# Nanobody substitutions against a GIY-YIG domain-containing protein

A site that combines an exposed strand edge, a partly hydrophobic helix and a charged chain end asks a binder to bury nonpolar surface while finding partners for polar groups that give up their water. The target here, a GIY-YIG domain-containing protein from Bacteroidota, posed that problem to a nanobody (VHH).

Target sequence: MEFIVYILFSESKNKFYIGYTSNLQERIIRHNQKSKGFTGNVKDWKVVYTQKHETKELAHKRELQIKSWKSRIKIKQLISKED

Starting nanobody sequence: EVQLVESGGGVVQPGGSLRLSCAASGFTFRNYYMHWVRQAPGKGPEWVSSITPNSGVTLYADSVKGRFTISRDNSKNTLYLQMNSLRPEDTALYYCARTLGISLDILENGRGFDYSSQGTLVTVSS

Structure prediction before any mutation:
């Protein structure tokens, strides 16, 4: 089973969201269908980065690493280098 | 100028296979998310499959999952769709498209692409 670290971008919020999942297709739908809560009713989340990992632990570590940057510049650099 | 040129369409019997190719030029192919979309006669576009720039993630519509395989060769600037176990319902104009990300509009409506090719006809009939 593979786990995918992903970054979403919302143009209306001008914000990134970092997460991981074992089912990216379902997760894109869920982020945009939105229940009440922290993101409101924003429905323009778009996947702009993905990276596969072999284990949940590796994906989680990578998610936390990216979040720790607290830097839009570093996130944008990561996105432009996606391989 | 940006170009996407597909090939490999044709007529095939139910249960048969076809491989579509989409040759890209005029842009940095390896930076783009690539997609296959189809449009059956008299119907709107239907998203079929997507692949990330580094081929790390592939996505499929439920109607083709397990039968179709998307792939790409960034050294040849070419996108592929291997279609197996074809059914009459797969009959459509198939085209490739590019984006810099994956939106819900792509997955649900088959729309929102930066650029799309003209298409190649696939006909599945006995």
């Amino acid at each position: 089973m593979e786990f995918i670290v992903y970054i979403l971008f919302s143009e209306s919020k001008n914000k990134f969201y970092i997460g991981y999942t074992s089912n990216l297709q379902e997760r894109i739908i869920r982020h945009n269908q939105k229940s009440k809560g922290f993101t409101g009713n924003v429905k323009d989340w778009k996947v702009v980065y993905t990276q596969k990992h072999e284990t949940k632990e590796l994906a989680h570590k990578r998610e936390l690493q990216i979040k720790s940057w607290k830097s839009r510049i570093k996130i944008k650099q990561l996105i432009s280098k996606e391989d | 100028e940006v170009q996407l040129v597909e090939s490999g369409g044709g007529v095939v019997q139910p249960g048969g296979s076809l491989r579509l190719s989409c040759a890209a030029s005029g842009f940095t192919f390896r930076n783009y998310y690539m997609h296959w979309v189809r449009q059956a006669p008299g119907k709107g576009p239907e998203w079929v499959s997507s692949i990330t720039p580094n081929s790390g993630v592939t996505l499929y519509a439920d109607s083709v999952k397990g039968r179709f395989t998307i792939s790409r060769d960034n050294s040849k600037n070419t996108l592929y769709l291997q279609m197996n176990s074809l059914r009459p319902e797969d009959t459509a104009l198939y085209y490739c498209a590019r984006t810099l990300g994956i939106s819900l509009d792509i997955l649900e409506n088959g729309r929102g692409f930066d650029y799309s090719s003209q298409g190649t006809l696939v006909t599945v009939s006995s």

All structures and binding effects described here were computed rather than measured. Residues are numbered sequentially along each chain, not by an antibody scheme. Each mutant carried one substitution in the nanobody and was compared with the baseline, the best design up to that point.

## 1. N31R

Binder N31 had no stable contact with the target. With arginine there, predicted affinity increased, and the mutant became the baseline. R31 only grazed target S80, while binder I102 gained contact with target I28 and the backbone of binder G56 lost its hydrogen bond to target K52. Attraction to the target's nearby acidic C-terminus may have contributed.

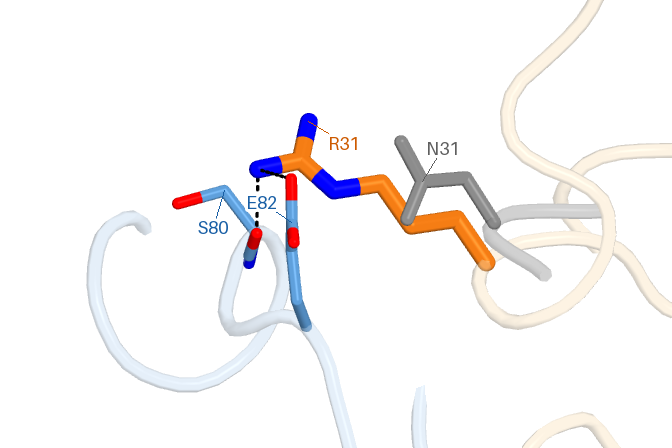
N31R is shown with target S80 and E82, with the old side chain in gray, the new one in orange and target residues in blue. Throughout, dashed lines are the polar contacts of just the one model drawn; some don't hold up in repeat predictions, and the text doesn't count them.

## 2. S103T

Threonine replaced binder S103, which brushed target K46. The substitution was predicted to be tolerated, and the baseline was kept. T103 rested more fully against K46, and binder I102 settled against target V47, but this added packing apparently counted for little.

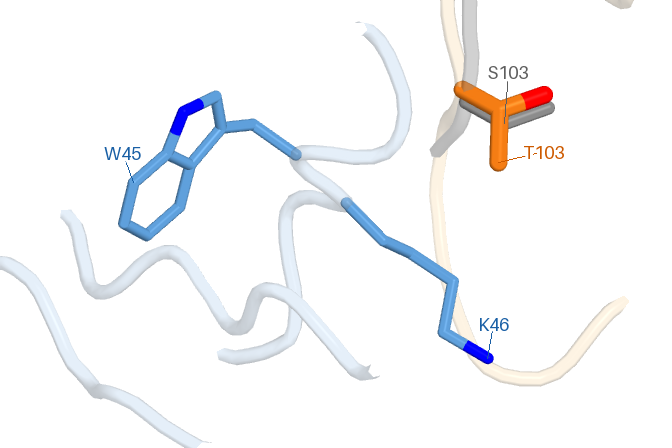
S103T is shown with target W45 and K46.

## 3. R31H

Binder R31, in marginal contact with target S80, was changed to histidine. The mutant ranked lower. H31 found no lasting partner on the target. Shorter than arginine and mostly uncharged at neutral pH, histidine was probably less attracted to the acidic chain end.

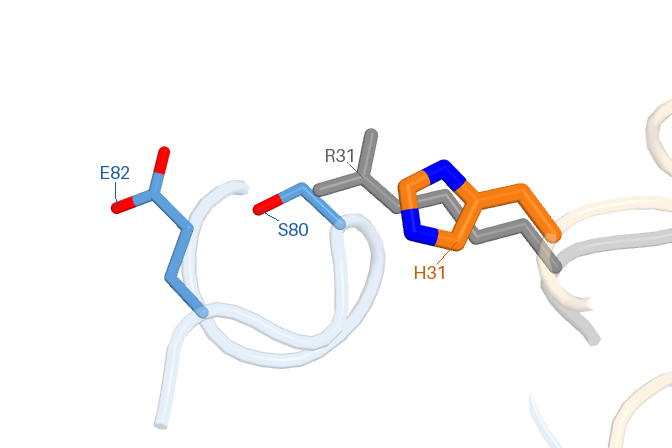
R31H is shown with target S80 and E82.

## 4. Y33V

Binder Y33, which hydrogen-bonded to the strand backbone at target V48 and Y49, was replaced by valine. Predicted affinity was essentially unchanged, so tyrosine stayed. V33 made no persistent contact, but binder T52 gained a hydrogen bond to target T50, and binder S55 met target K52 through packing and a backbone hydrogen bond. These gains may have offset the loss.

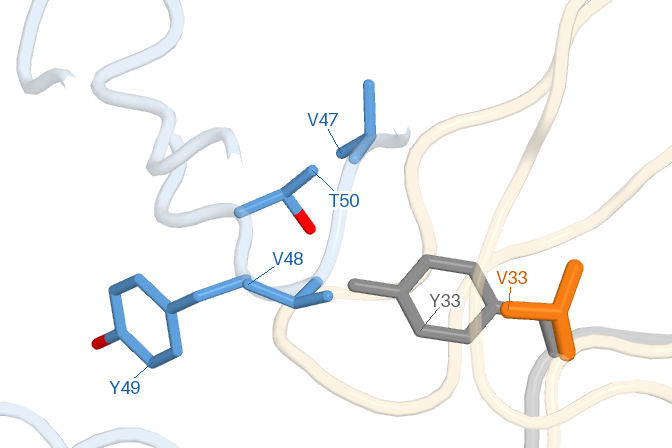
Y33V is shown with target V47, V48, Y49 and T50.

## 5. T52Y

Tyrosine took the place of binder T52, which lay against target T50. This was predicted to be severely damaging. The mutant could not be placed reliably on the target, leaving its contacts unknown. A plausible cause was too little room for an aromatic ring so close to the strand.

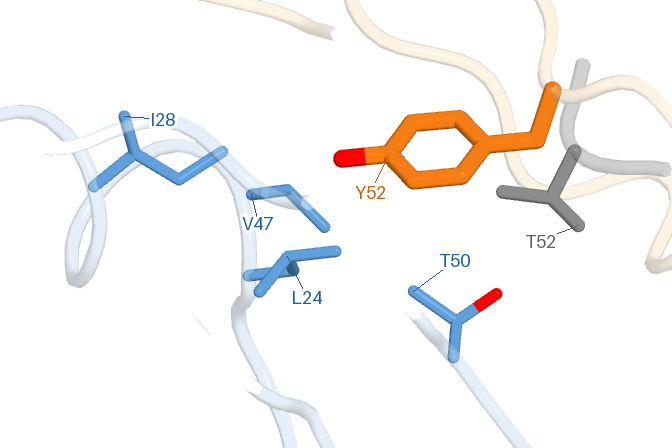
T52Y is shown with target L24, I28, V47 and T50.

## 6. L100I

Binder L100, at the fringe of target V47 and V48, was exchanged for isoleucine. The mutant ranked about level with the baseline and was not adopted. I100 skimmed the same residues, suggesting that side-chain branching mattered little at such a loose contact.

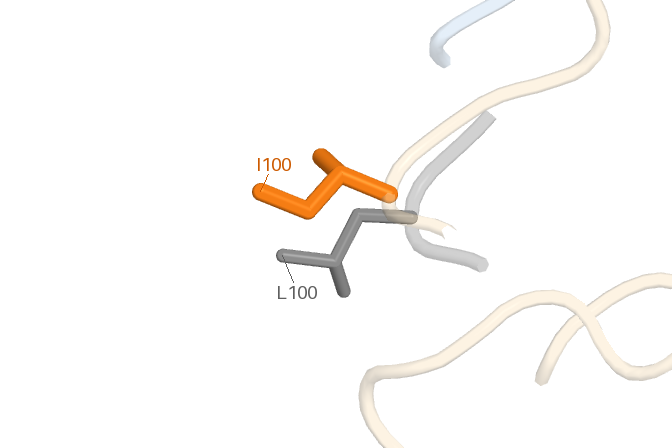
L100I is shown with no target residue close enough to be drawn.

## 7. L59T

Binder L59 leaned on Q25 in the target helix and was changed to threonine. The modelled interaction got much weaker, and no dependable binding geometry emerged. The shorter, more polar side chain probably could not cover the helix surface as leucine had.

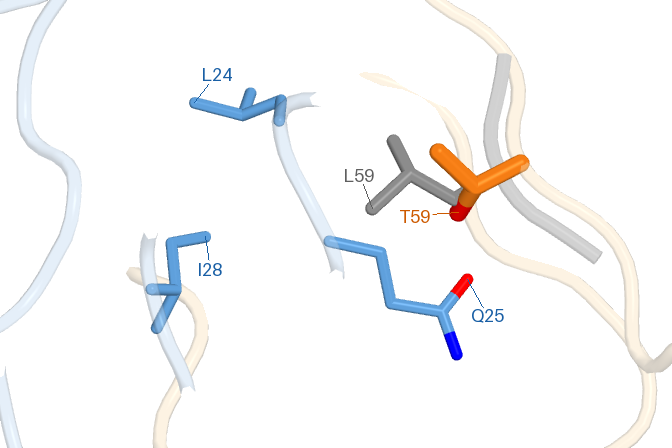
L59T is shown with target L24, Q25 and I28.

## 8. Y33L

Leucine replaced binder Y33, the hydrogen-bond partner of the target backbone at V48 and Y49. The substitution was predicted to diminish binding. Like valine, leucine lacked a hydroxyl and held no stable contact, but here no new bonds appeared elsewhere. That lack of compensation may explain the difference between the two mutants.

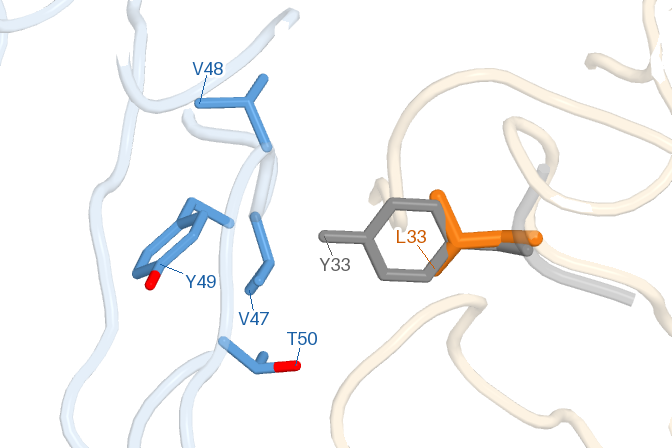
Y33L is shown with target V47, V48, Y49 and T50.

## 9. L59F

Binder L59, resting against target Q25, was changed to phenylalanine. This mutant ranked higher and became the baseline, which now carried N31R and L59F. The ring spanned target L24, Q25 and I28, and probably buried more of the helix's nonpolar face. The backbone of binder G56 also regained its hydrogen bond to target K52, although binder W47 and I102 lost their packing with target Q25 and I28, respectively.

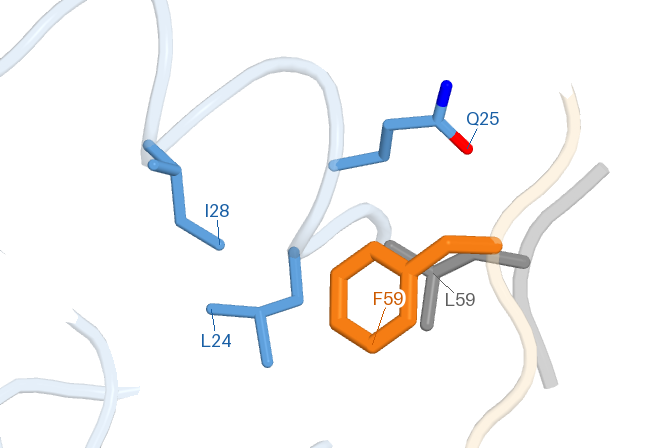
L59F is shown with target L24, Q25 and I28.

## 10. V57F

In this baseline, binder V57 sat against the target strand residues I4, T50 and K52. Replacing it with phenylalanine sharply decreased predicted affinity. F57 reached the same residues, but binder T52 lost its packing with target T50. The ring may have crowded a space that valine already filled.

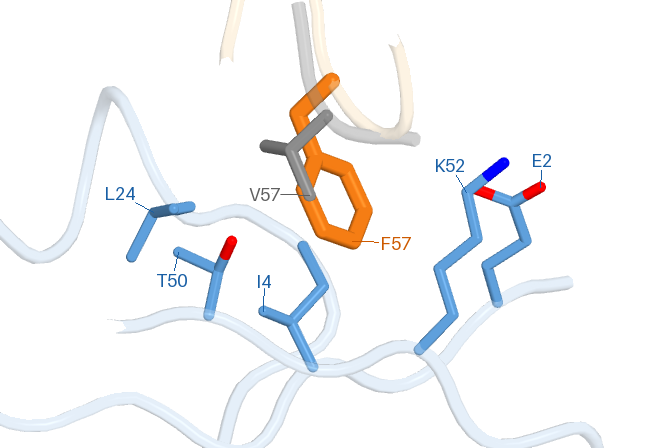
V57F is shown with target E2, I4, L24, T50 and K52.

## 11. V57D

Aspartate was substituted for binder V57 at its contact with target I4, T50 and K52. The mutant ranked far lower, and its position on the target was too uncertain to assign contacts. Stripping water from a carboxylate beside I4 likely cost more than any attraction to K52 could repay.

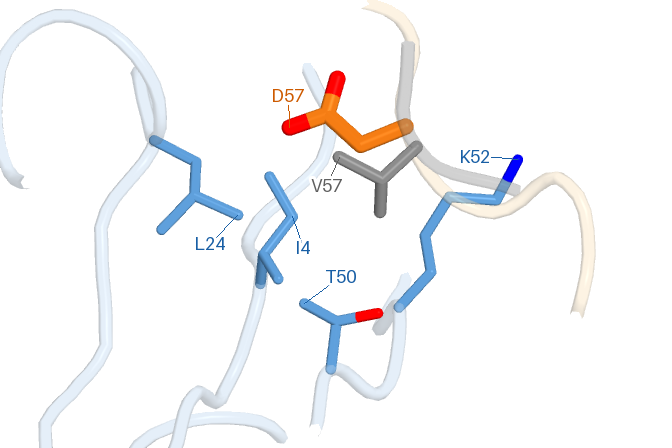
V57D is shown with target I4, L24, T50 and K52.

## 12. L100F

Binder L100, lightly touching target V47 and V48, was replaced by phenylalanine. The modelled interaction held steady, and leucine was retained. Even the larger ring only brushed those valines, consistent with a peripheral position that accepted several hydrophobic shapes.

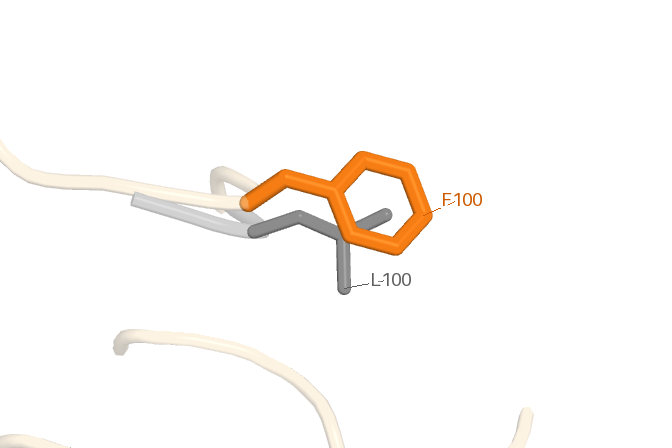
L100F is shown with no target residue near enough to be drawn.

## 13. F59P

Proline replaced binder F59, which covered target L24, Q25 and I28. The change was predicted to diminish binding greatly. P59 kept only a glancing contact with Q25, although binder W47 returned to that residue. Uncovering the helix was the likely cause, and proline may also have distorted the nanobody's backbone.

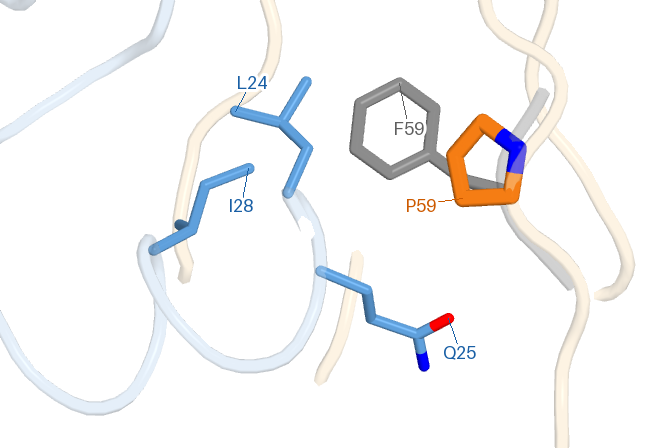
F59P is shown with target L24, Q25 and I28.

## 14. T52D

Binder T52, nestled against target T50, was changed to aspartate. Predicted affinity decreased. D52 formed a hydrogen bond to T50, and binder Y33 left the backbone of target V48 and Y49 to bond and pack with T50 as well. Binder G56 lost its bond to target K52. The new polar contacts apparently did not make up for those they displaced.

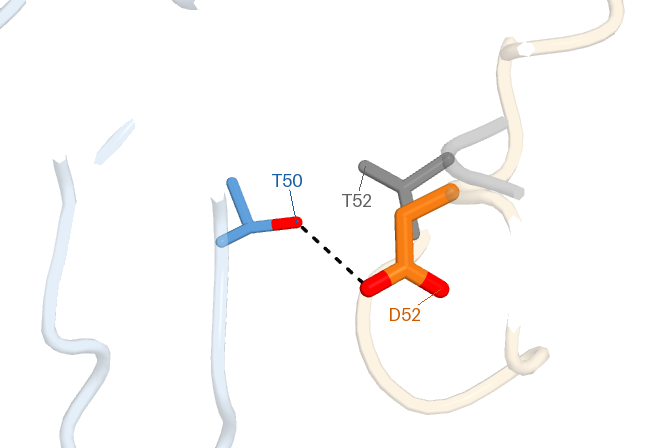
T52D is shown with target T50.

## 15. R31N

Binder R31, which in this baseline hydrogen-bonded to the backbone of target S80, was returned to asparagine. The modelled interaction got weaker. N31 had no steady partner, although binder Y33 gained a hydrogen bond to target E82 and binder P53 came to lie against it. As with histidine, the result suggested that arginine's reach and charge mattered.

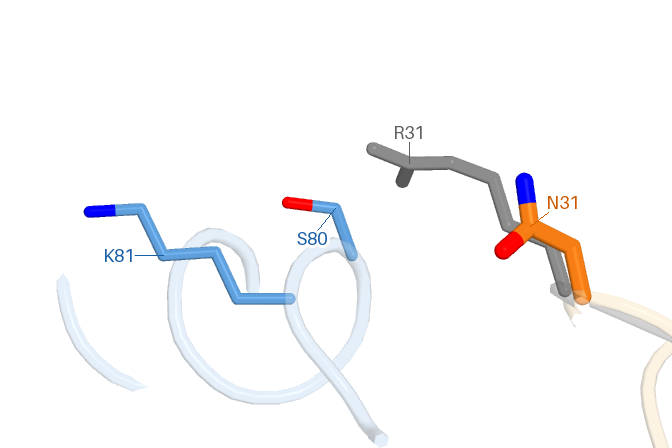
R31N is shown with target S80 and K81.

## 16. V57T

Threonine replaced binder V57, exchanging a methyl for a hydroxyl at the contact with target I4, T50 and K52. This was predicted to be highly damaging. T57 retained only the contact with I4, and the bond from binder G56 to target K52 disappeared. Because the two side chains are nearly the same shape, polarity was the probable cause.

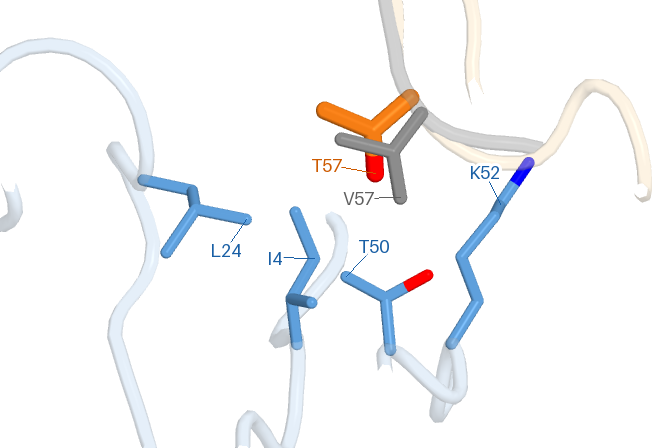
V57T is shown with target I4, L24, T50 and K52.

## 17. V57E

Binder V57, seated on target I4, T50 and K52, was changed to glutamate. Predicted affinity decreased steeply. E57 still lay against I4 and T50 but lost contact with K52 and formed no salt bridge to it. An unpaired charge on a largely nonpolar patch would account for the result.

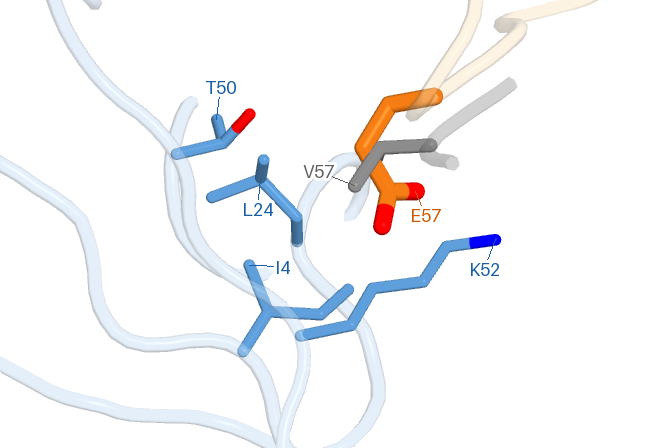
V57E is shown with target I4, L24, T50 and K52.

## 18. N54R

Arginine replaced binder N54, which made only faint contact with target T50 and D83. The substitution was predicted to boost binding and was carried forward. R54 lay along D83 and formed a salt bridge with it. Binder R31 gained packing and a salt bridge with target E82, and binder S55 hydrogen-bonded to target T50. Better charge pairing with the acidic C-terminus was the likely reason.

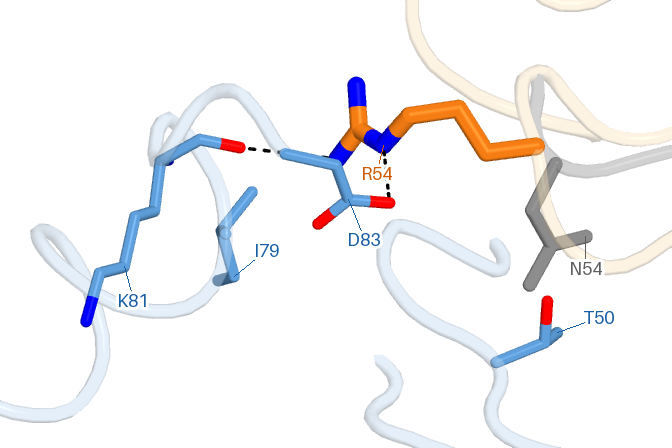
N54R is shown with target T50, I79, K81 and D83.

## The best design and what the target favored

The best design combined N31R, N54R and L59F. It ranked far higher than the starting nanobody, and its interface was predicted with confidence.

Final nanobody sequence: EVQLVESGGGVVQPGGSLRLSCAASGFTFRRYYMHWVRQAPGKGPEWVSSITPRSGVTFYADSVKGRFTISRDNSKNTLYLQMNSLRPEDTALYYCARTLGISLDILENGRGFDYSSQGTLVTVSS

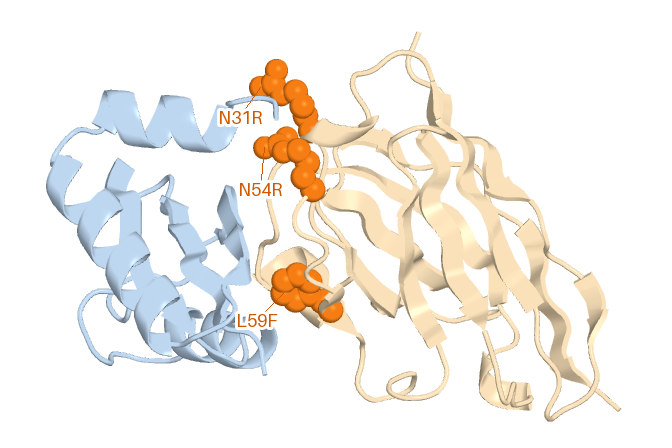
The final complex is shown with the target in pale blue, the binder in pale orange and the side chains that differ from the start as orange spheres.

Several binder positions contributed to the final model without having been varied. R30 formed a salt bridge with target E82, L104 lay against target I29 and N32, and the backbones of binder G56, Y60 and I102 hydrogen-bonded to target K52, Q25 and V47, respectively.

The predictions favored a binder that matched each part of the site: arginines at 31 and 54 for the target's acidic E82 and D83, a broad hydrophobic phenylalanine at 59 for the helix, and a compact, nonpolar valine at 57 for the strands. Threonine was preferred at 52, and tyrosine at 33 satisfied the strand edge, although valine was tolerated there. Positions 100 and 103 were indifferent to the substitutions tried. The predictions disfavored histidine or asparagine at 31, leucine at 33 and aspartate at 52. They weighed most heavily against tyrosine at 52, threonine or proline at 59, and a bulky, polar or acidic side chain at 57.